Biochemist: The target is a GNAT-family acetyltransferase from Micromonospora, possibly just one domain, and the binder is an antibody Fv.

Target sequence: MPQHAVEVLVEGRDVHFRVAHGTLTLRPTMAGHQFHDHLVDEGHRRQGRGGALVAAACRWADGNRAVLLCTRPTEEALRLLRRHRFFEDRGIWWRYPAPPDPSSSPGLPPPF

Starting Fv: VH: DVQLQESGPSLVKPSQTLSLTCSVTGDSITSDEWSWIRKFPGNRLEYMGYVDDDDETEYNPSLKSRISITRDTSKNQYYLDLNSVTTEDTATYYCANLNYNYWGQGTLVTVSA VL: DIVLTQSPATLSVTPGNSVSLSCRASQSVGYYLHWYQQKSHESPRLLIKAVFRLSSGIPSRFSGSGSGTDFTLSINSVETEDFGMYFCQQQYSELYTFGGGTKLEIK

Computed backbone of the complex, before any changes:
Amino acid sequence: MPQHAVEVLVEGRDVHFRVAHGTLTLRPTMAGHQFHDHLVDEGHRRQGRGGALVAAACRWADGNRAVLLCTRPTEEALRLLRRHRFFEDRGIWWRYPAPPDPSSSPGLPPPF
Amino acid sequence: DVQLQESGPSLVKPSQTLSLTCSVTGDSITSDEWSWIRKFPGNRLEYMGYVDDDDETEYNPSLKSRISITRDTSKNQYYLDLNSVTTEDTATYYCANLNYNYWGQGTLVTVSA
Amino acid sequence: DIVLTQSPATLSVTPGNSVSLSCRASQSVGYYLHWYQQKSHESPRLLIKAVFRLSSGIPSRFSGSGSGTDFTLSINSVETEDFGMYFCQQQYSELYTFGGGTKLEIK
């Protein structure tokens, strides 16, 4: 799949991921960083932009030890989420960050 | 209600190909990962591999030269082919979707001369 | 490939007592460690997803802990229906693997 350069921008507490003709926004909540917007411009869908945005968000989450969550994903989005270790539990799609080393495990259970 | 059902021979001779079908009702196999798992005598479980919604596969390296997992979305079925079987392939074979916790009832396949 | 080592291989317990079952991974799997129960003549039954998340319909006497490489399944006040095989399974790497299992049996 072609590699799209992804720009990362922090604006307030939101984290924005942008490519030509696409964007994804993560918004922090008590449970983790929630997918808020995931938009690929009309006419440019299915060209790997959605995958590049999700991959960048997951790399960011791993580096920041952030839990990701998504509610109401589209069927197309589900394929991308599953490839990135999202799992479904009670209607919410969750992703836990990869630890940077074995000793970095949290002392608390992950949110929900 | 989702159901997975294994079907195929219960007895296979050594050196032959073991071929199993998983028939899925109540959900579509057009998305997600669809797996085969087996349980040996002595209760050891082995993850064999999956086929996904892009027809990409991931196989256990111990089986990699002998295993093929495929699907037919028009029949809502997916398949296991295991070549060149030996008596060590005697096991109960399960089809499963681990992401949604769907399991078949399992089918015992005995490899015997 | 990630090897999961379960201990003990067999655990004998009197109903009413509590037990802990161990699973150790050869590499970190983060929180992507699941627990299954399998009784004779049955398919595996998911108990706990992602270390801590109790599966629907599973009694609260089951709980999980750990992260990275060291994981524990705890059963408070073991009941007679709890006897059987217990497996951990990792879903972190592209190739999923199961542990060798712990047999929980009546003492």
């Amino acid at each position: 799949m072609p590699q799209h350069a992804v720009e990362v921008l922090v604006e307030g507490r939101d984290v924005h991921f942008r490519v030509a003709h696409g964007t994804l926004t993560l918004r922090p909540t008590m449970a983790g960083h929630q997918f808020h917007d995931h938009l690929v411009d009309e006419g440019h869908r299915r060209q790997g932009r959605g995958g590049a945005l999700v991959a960048a968000a997951c790399r960011w989450a791993d580096g920041n030890r952030a839990v990701l969550l998504c509610t109401r994903p589209t069927e197309e989005a589900l394929r991308l989420l599953r490839r990135h270790r999202f799992f479904e539990d009670r209607g919410i799609w969750w992703r836990y960050p990869a630890p940077p080393d074995p000793s970095s495990s949290p002392g608390l259970p992950p949110p929900f | 209600d989702v159901q997975l059902q294994e079907s195929g021979p219960s007895l296979v001779k050594p050196s032959q190909t073991l071929s199993l079908t998983c028939s899925v009702t109540g959900d579509s196999i057009t998305s997600d990962e669809w797996s085969w798992i087996r349980k040996f005598p002595g209760n050891r479980l082995e993850y064999m591999g999956y086929v996904d919604d892009d027809d990409e596969t991931e196989y256990n390296p111990s089986l990699k030269s002998r295993i093929s997992i495929t699907r037919d979305t028009s029949k809502n079925q997916y398949y296991l082919d295991l070549n060149s079987v030996t008596t060590e392939d005697t096991a109960t074979y399960y089809c499963a979707n681990l992401n949604y916790n769907y399991w078949g009832q399992g089918t015992l396949v005995t490899v015997s001369a | 490939d990630i090897v999961l080592t379960q201990s003990p291989a067999t655990l004998s317990v009197t109903p009413g007592n509590s037990v802990s079952l161990s699973c150790r991974a050869s590499q970190s799997v983060g929180y992507y460690l699941h627990w299954y129960q399998q009784k004779s003549h049955e398919s595996p039954r998911l108990l706990i997803k992602a270390v801590f998340r109790l599966s629907s319909g599973i009694p609260s006497r089951f709980s999980g802990s750990g992260s990275g490489t060291d994981f524990t399944l705890s059963i408070n006040s073991v009941e007679t229906e709890d006897f059987g095989m217990y497996f951990c399974q990792q879903q972190y790497s592209e190739l999923y693997t199961f542990g060798g299992g712990t047999k929980l049996e009546i003492k």

Where is the site?

Structural biologist: It spans a helix bearing Arg79, Arg82 and Arg83, the strands around Phe87 and Trp94, and a proline-rich tail. Antibody residues are marked VH or VL and numbered sequentially along each chain; all others are the target's. Every structure and effect here is a computed prediction, and real binding may differ.

Biochemist: Does VL Ser55Glu improve, impair or maintain binding?

Structural biologist: This CDR-L2 serine only grazes Arg90. The mutation likely impairs binding severely. No reliable pose emerges, and so marginal a contact does not explain why. The starting design remains the incumbent, our best so far.

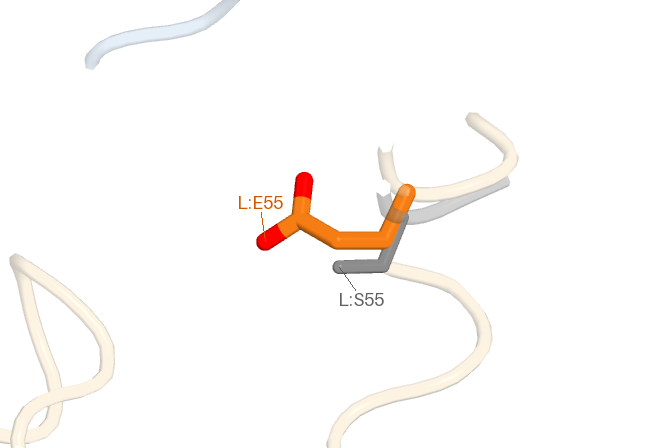
VL Ser55Glu, with no target residue near enough to draw; close-ups show old side chains in gray, new in orange and target residues in blue. The close-ups each come from a single predicted structure, whose polar contacts are dashed; the text follows the consensus of the predictions, so the two can differ.

Biochemist: What does VL Arg53Lys do to binding?

Structural biologist: This CDR-L2 arginine lies against Phe87, Asp89 and Trp94, forms a salt bridge with Asp89, and hydrogen-bonds to Tyr96 and the Phe112 backbone. Lysine weakens predicted binding, leaving the pose uncertain. Charge alone seems insufficient: arginine's flat guanidinium can pack against rings while donating several hydrogen bonds.

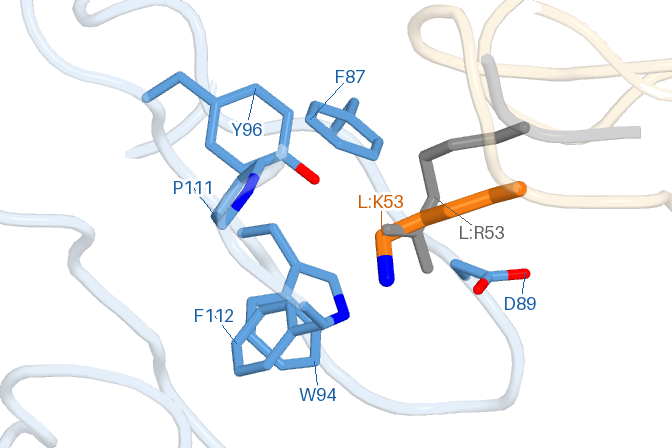
VL Arg53Lys with target Phe87, Asp89, Trp94, Tyr96 and Phe112.

Biochemist: So if I introduce VL Lys49Arg + VL Arg53Ser, does binding go down?

Structural biologist: Besides that arginine, you replace a framework lysine that rests on Phe87 and hydrogen-bonds to the Glu88 backbone. Yes, predicted binding drops sharply, with no convincing placement of the Fv. Serine is probably too short to replace arginine's contacts, though either mutation could contribute.

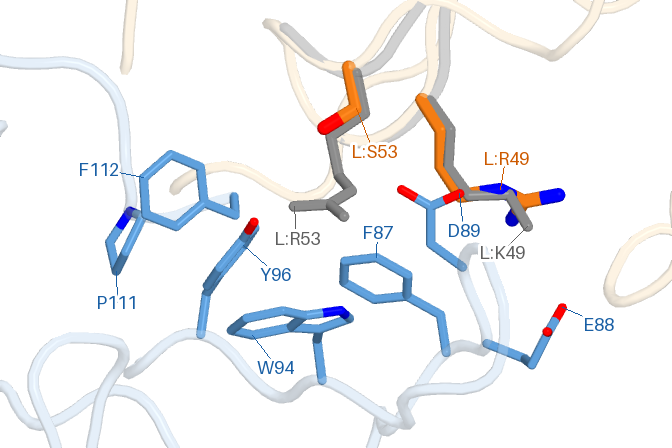
VL Lys49Arg + VL Arg53Ser laid onto the earlier pose, with target Phe87, Glu88, Asp89 and Trp94.

Biochemist: Is VL Tyr92Gln harmful or helpful?

Structural biologist: This CDR-L3 tyrosine packs against Arg85 and hydrogen-bonds to it through its own backbone. Very harmful, the prediction suggests, and the pose becomes unreliable. Glutamine could still make the backbone bond, so the missing ring is the likelier cause.

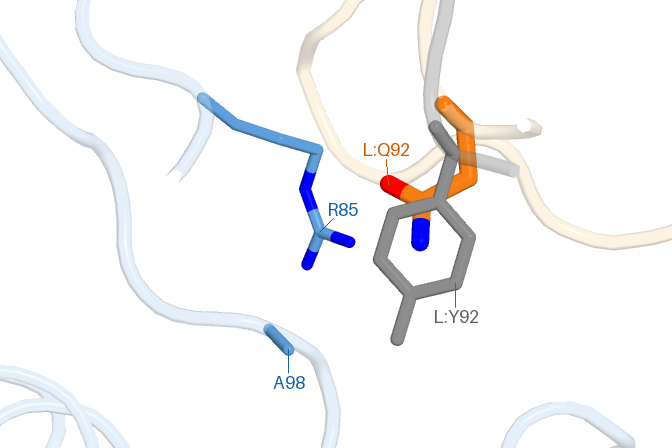
VL Tyr92Gln with target Arg85 and Ala98.

Biochemist: Does binding survive VL Glu94Leu intact?

Structural biologist: That CDR-L3 glutamate has no consistent contact with the target. Yes, and predicted binding improves, making this the incumbent. Leucine makes no steady contact either, and VH Asp53 loses its salt bridge to Arg79, so the contacts do not account for the gain.

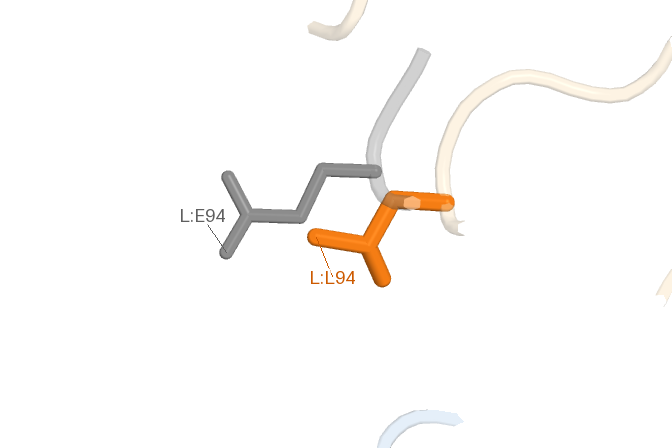
VL Glu94Leu, with no target residue close enough to draw.

Biochemist: What happens to affinity with VH Asp54Glu?

Structural biologist: This CDR-H2 aspartate leans on Arg79 and pairs with its charge. Predicted affinity holds steady. Glutamate still touches Arg79 but makes its salt bridge with Arg83, apparently an even trade between neighboring arginines. The incumbent keeps aspartate.

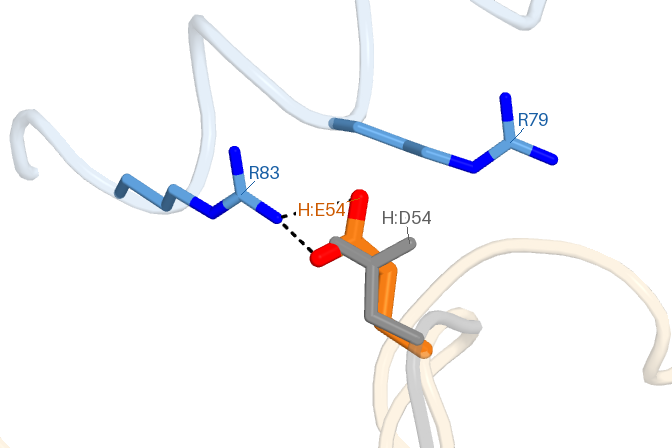
VH Asp54Glu with target Arg79 and Arg83.

Biochemist: What is your estimate for VL Tyr32Lys + VL Lys49Tyr?

Structural biologist: The CDR-L1 tyrosine nestles against Arg85, Phe87 and Tyr96 and hydrogen-bonds to the Arg85 and Tyr96 backbones. The lysine still contacts Phe87 and Glu88. The pair likely impairs binding badly, and no dependable pose remains. Putting a positive charge beside Arg85 and removing one near Glu88 could both hurt, but I cannot separate them.

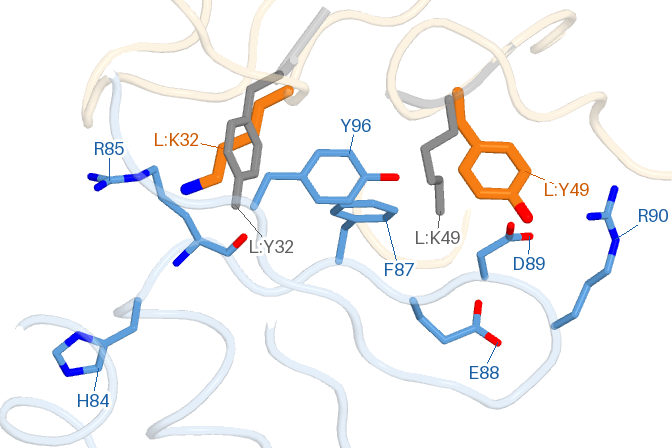
VL Tyr32Lys + VL Lys49Tyr laid onto the earlier pose, with target Arg85, Phe87, Glu88 and Tyr96.

Biochemist: What does VL Ser56Asn do?

Structural biologist: This CDR-L2 serine just brushes Arg90. Nothing notable happens to predicted binding. Asparagine brushes it too, as suits a peripheral position, although VH Asp54 loses its salt bridge to Arg79. The incumbent stands.

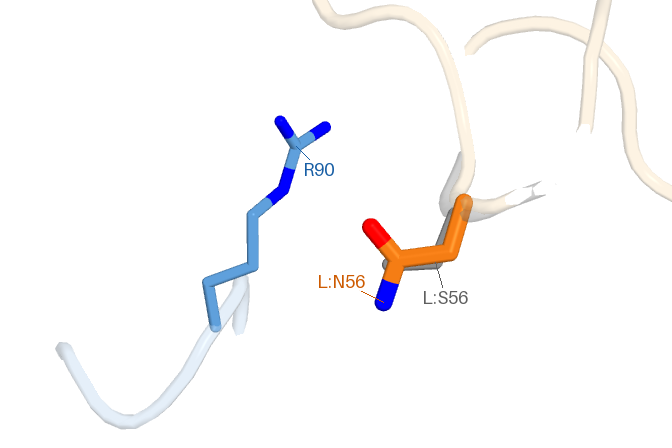
VL Ser56Asn with target Arg90.

Biochemist: If I introduce VH Glu33Trp, does binding go down?

Structural biologist: That CDR-H1 glutamate hardly reaches Arg82. No, predicted binding goes up greatly, and this becomes the incumbent. Tryptophan packs against both Arg82 and Arg83. The VH Ser31 backbone gains a hydrogen bond to Arg82, and VH Asp53 forms salt bridges with Arg79 and Arg83. The broad indole probably offers the arginines a surface for packing and cation–π attraction, worth more than a poorly placed acid.

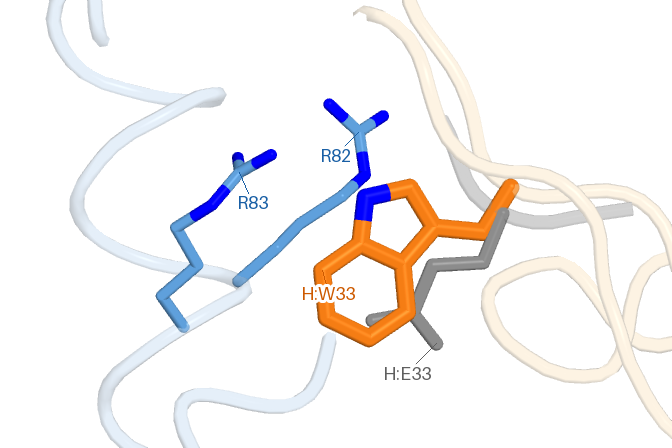
VH Glu33Trp with target Arg82 and Arg83.

Biochemist: Is VL Tyr92Trp harmful or helpful?

Structural biologist: The tyrosine now touches Pro99 as well as Arg85. Neither, by the prediction. Tryptophan preserves those contacts and the backbone bond and adds Ala98, while VL Tyr31 picks up Pro109. Either aromatic ring seems sufficient, and tyrosine stays.

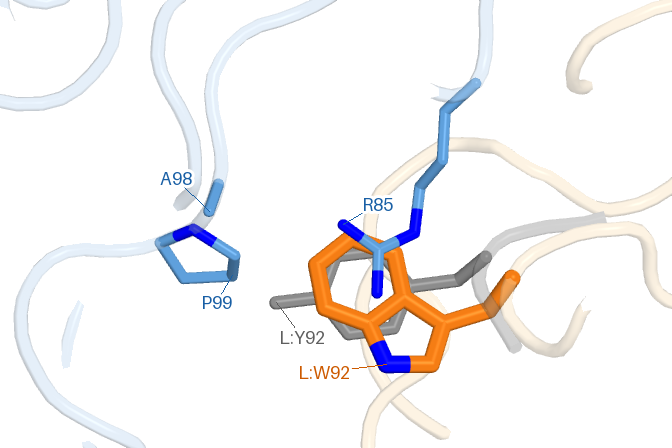
VL Tyr92Trp with target Arg85, Ala98 and Pro99.

Biochemist: Does binding survive VL Tyr92Pro intact?

Structural biologist: You start from the same tyrosine, against Arg85 and Pro99. No, predicted binding weakens drastically, without a trustworthy pose. Like glutamine, proline has no aromatic face. It also lacks a backbone NH and may distort the loop that bonds to Arg85.

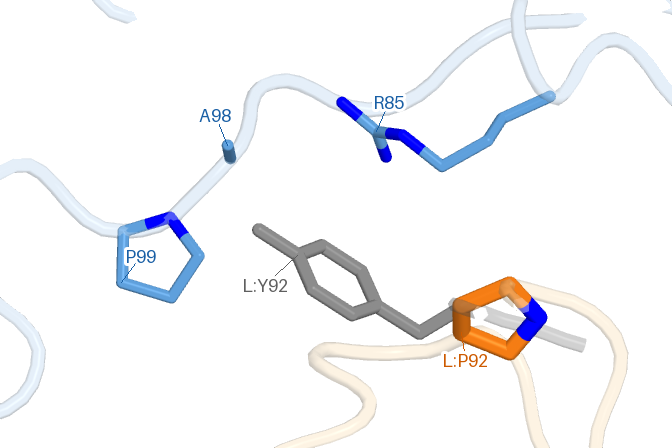
VL Tyr92Pro with target Arg85, Ala98 and Pro99.

Biochemist: What happens to affinity with VL Leu54Gly?

Structural biologist: This CDR-L2 leucine hydrogen-bonds to Arg90 through its backbone. Expected affinity is about unchanged. Glycine keeps that bond, which presumably makes the side chain dispensable, and VL Ser67 gains contact with Pro106. The incumbent retains leucine.

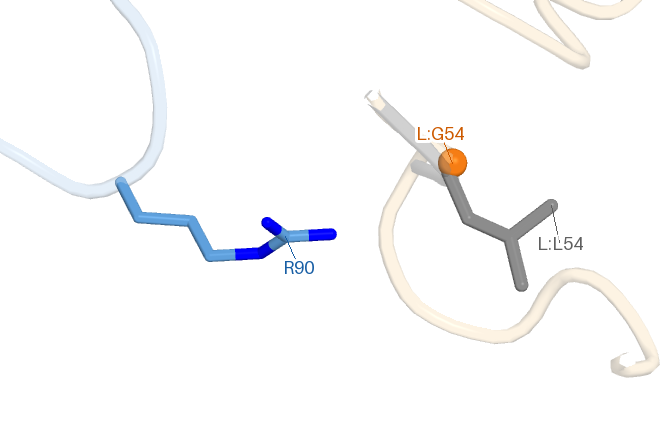
VL Leu54Gly with target Arg90.

Biochemist: Would VH Asp32Asn + VL Gly30His improve, impair or maintain binding?

Structural biologist: The CDR-H1 aspartate sits against Arg82 in a salt bridge, and the CDR-L1 glycine skims Pro99. The pair likely impairs binding. The pose shifts: histidine packs against Ala98 and Pro99, but asparagine merely grazes Leu78. VH Ser31 loses its bond to Arg82, and VH Trp33 and VH Asp53 lose their hold on Arg83. Neutralizing the aspartate may release the helix, or histidine's bulk may displace the Fv.

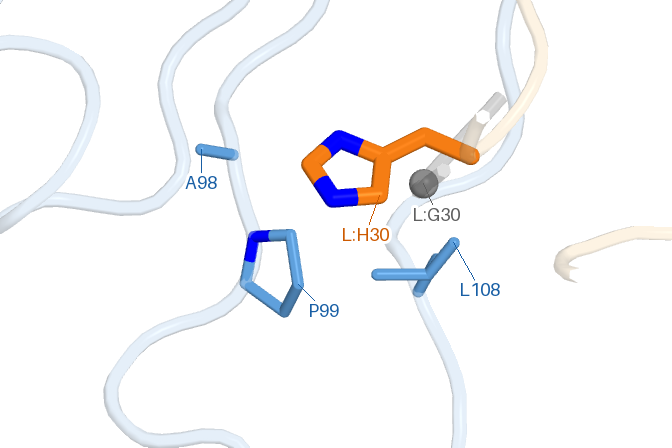
VL Gly30His with target Ala98, Pro99 and Leu108.

Biochemist: What does VH Ile29Val + VL Gln91Arg do to binding?

Structural biologist: The CDR-H1 isoleucine has no steady target contact, and the CDR-L3 glutamine lightly touches Arg85, Phe86 and Phe87. The pair strengthens predicted binding and becomes the incumbent. Valine makes no steady contact, and arginine only grazes Arg85. However, VL Lys49 leaves Phe87 and forms salt bridges with Glu88 and Asp89, while the bonds from VH Ser31 to Arg82 and VH Asp53 to Arg83 disappear. The lysine's new pairing may explain the gain, but neither mutation can be credited alone.

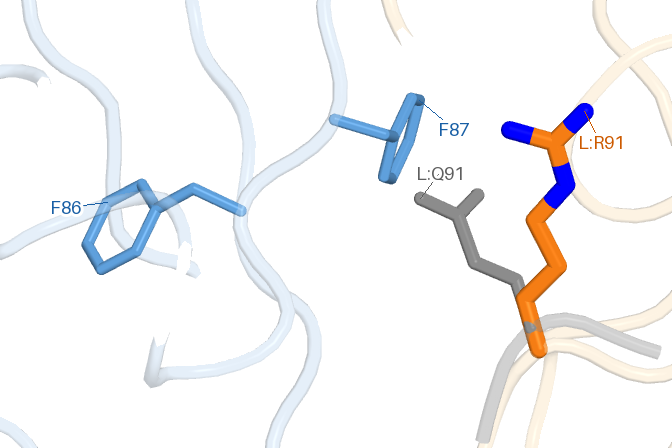
VL Gln91Arg with target Phe86 and Phe87.

Biochemist: So if I introduce VL Tyr32Ala, does binding go down?

Structural biologist: That tyrosine still packs against Arg85, Phe87 and Tyr96, with its hydrogen bonds to the target backbone. Yes, predicted binding drops. Alanine makes no lasting contact, VL Tyr92 loses its bond to Arg85, and VL Ser28 and VL Phe52 come away from Pro99 and Pro111. VL Lys49 returns to Phe87, but VL Arg53 sits near the like-charged Arg90. The tyrosine appears to hold its neighbors in place too.

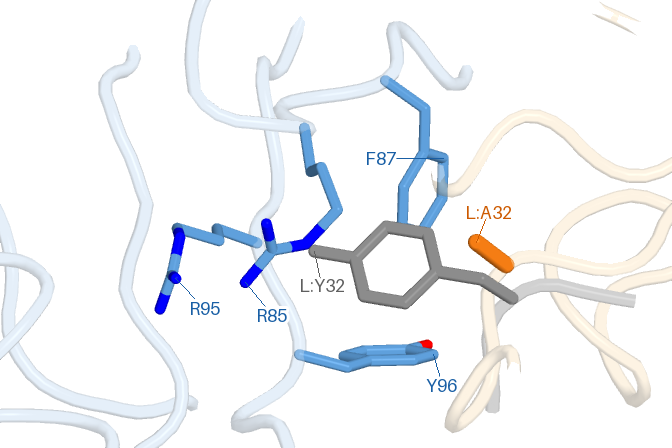
VL Tyr32Ala with target Arg85, Phe87, Arg95 and Tyr96.

Biochemist: Is VL Ser55Glu harmful or helpful on this incumbent?

Structural biologist: The serine again only grazes Arg90. Neither, the prediction indicates. Glutamate lies near the like-charged Asp89, VL Lys49 loses its salt bridge there, and VL Phe52 leaves Pro111, while VL Tyr31 gains Pro106. The mutations adopted since the start may cushion a change that the starting design tolerated so poorly. Serine stays.

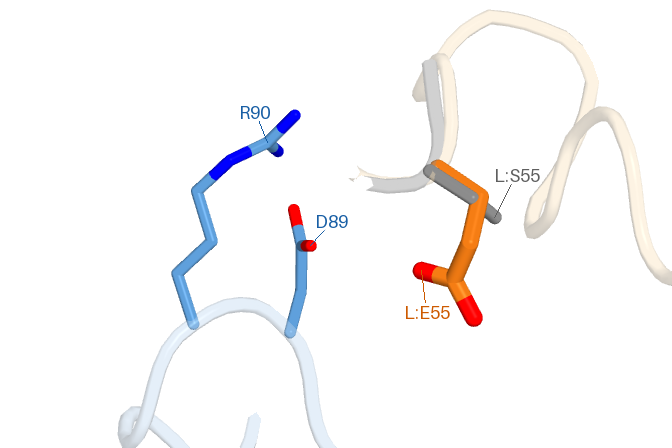
VL Ser55Glu with target Asp89 and Arg90.

Biochemist: Which design is best overall?

Structural biologist: The one carrying VH Ile29Val + VH Glu33Trp + VL Gln91Arg + VL Glu94Leu. Its predicted binding is far better than at the start, and its interface is confidently modelled.

Final Fv: VH: DVQLQESGPSLVKPSQTLSLTCSVTGDSVTSDWWSWIRKFPGNRLEYMGYVDDDDETEYNPSLKSRISITRDTSKNQYYLDLNSVTTEDTATYYCANLNYNYWGQGTLVTVSA VL: DIVLTQSPATLSVTPGNSVSLSCRASQSVGYYLHWYQQKSHESPRLLIKAVFRLSSGIPSRFSGSGSGTDFTLSINSVETEDFGMYFCQQRYSLLYTFGGGTKLEIK

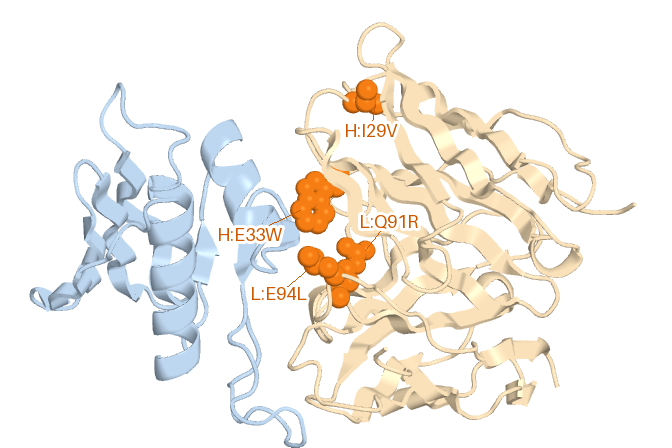
The final complex, with the target pale blue, the binder pale orange and side chains that differ from the start as orange spheres.

Biochemist: What does this target want from a binder?

Structural biologist: Against the arginine-rich helix, the predictions favor a broad aromatic surrounded by acids. VH Trp33, the largest single gain, covers Arg82 and Arg83. VH Asp32 pairs with Arg82, VH Asp52 with Arg83, and VH Asp53 and VH Asp54 with Arg79, although glutamate also serves at VH 54.

Around Arg85, Phe87 and Tyr96, they favor rings: tyrosine at VL 32, and tyrosine or tryptophan at VL 92. The acidic Glu88 and Asp89 suit VL Lys49 and, for Asp89, specifically arginine at VL 53. VL Leu94 and the pair VH Val29 and VL Arg91 are also favored, probably indirectly, while VL 54 and VL 56 appear tolerant.

The predictions argue against removing those rings, replacing VL Arg53 even with lysine, or neutralizing VH Asp32 while enlarging VL Gly30. Glutamate at VL 55 is at best neutral, and costly in the starting design.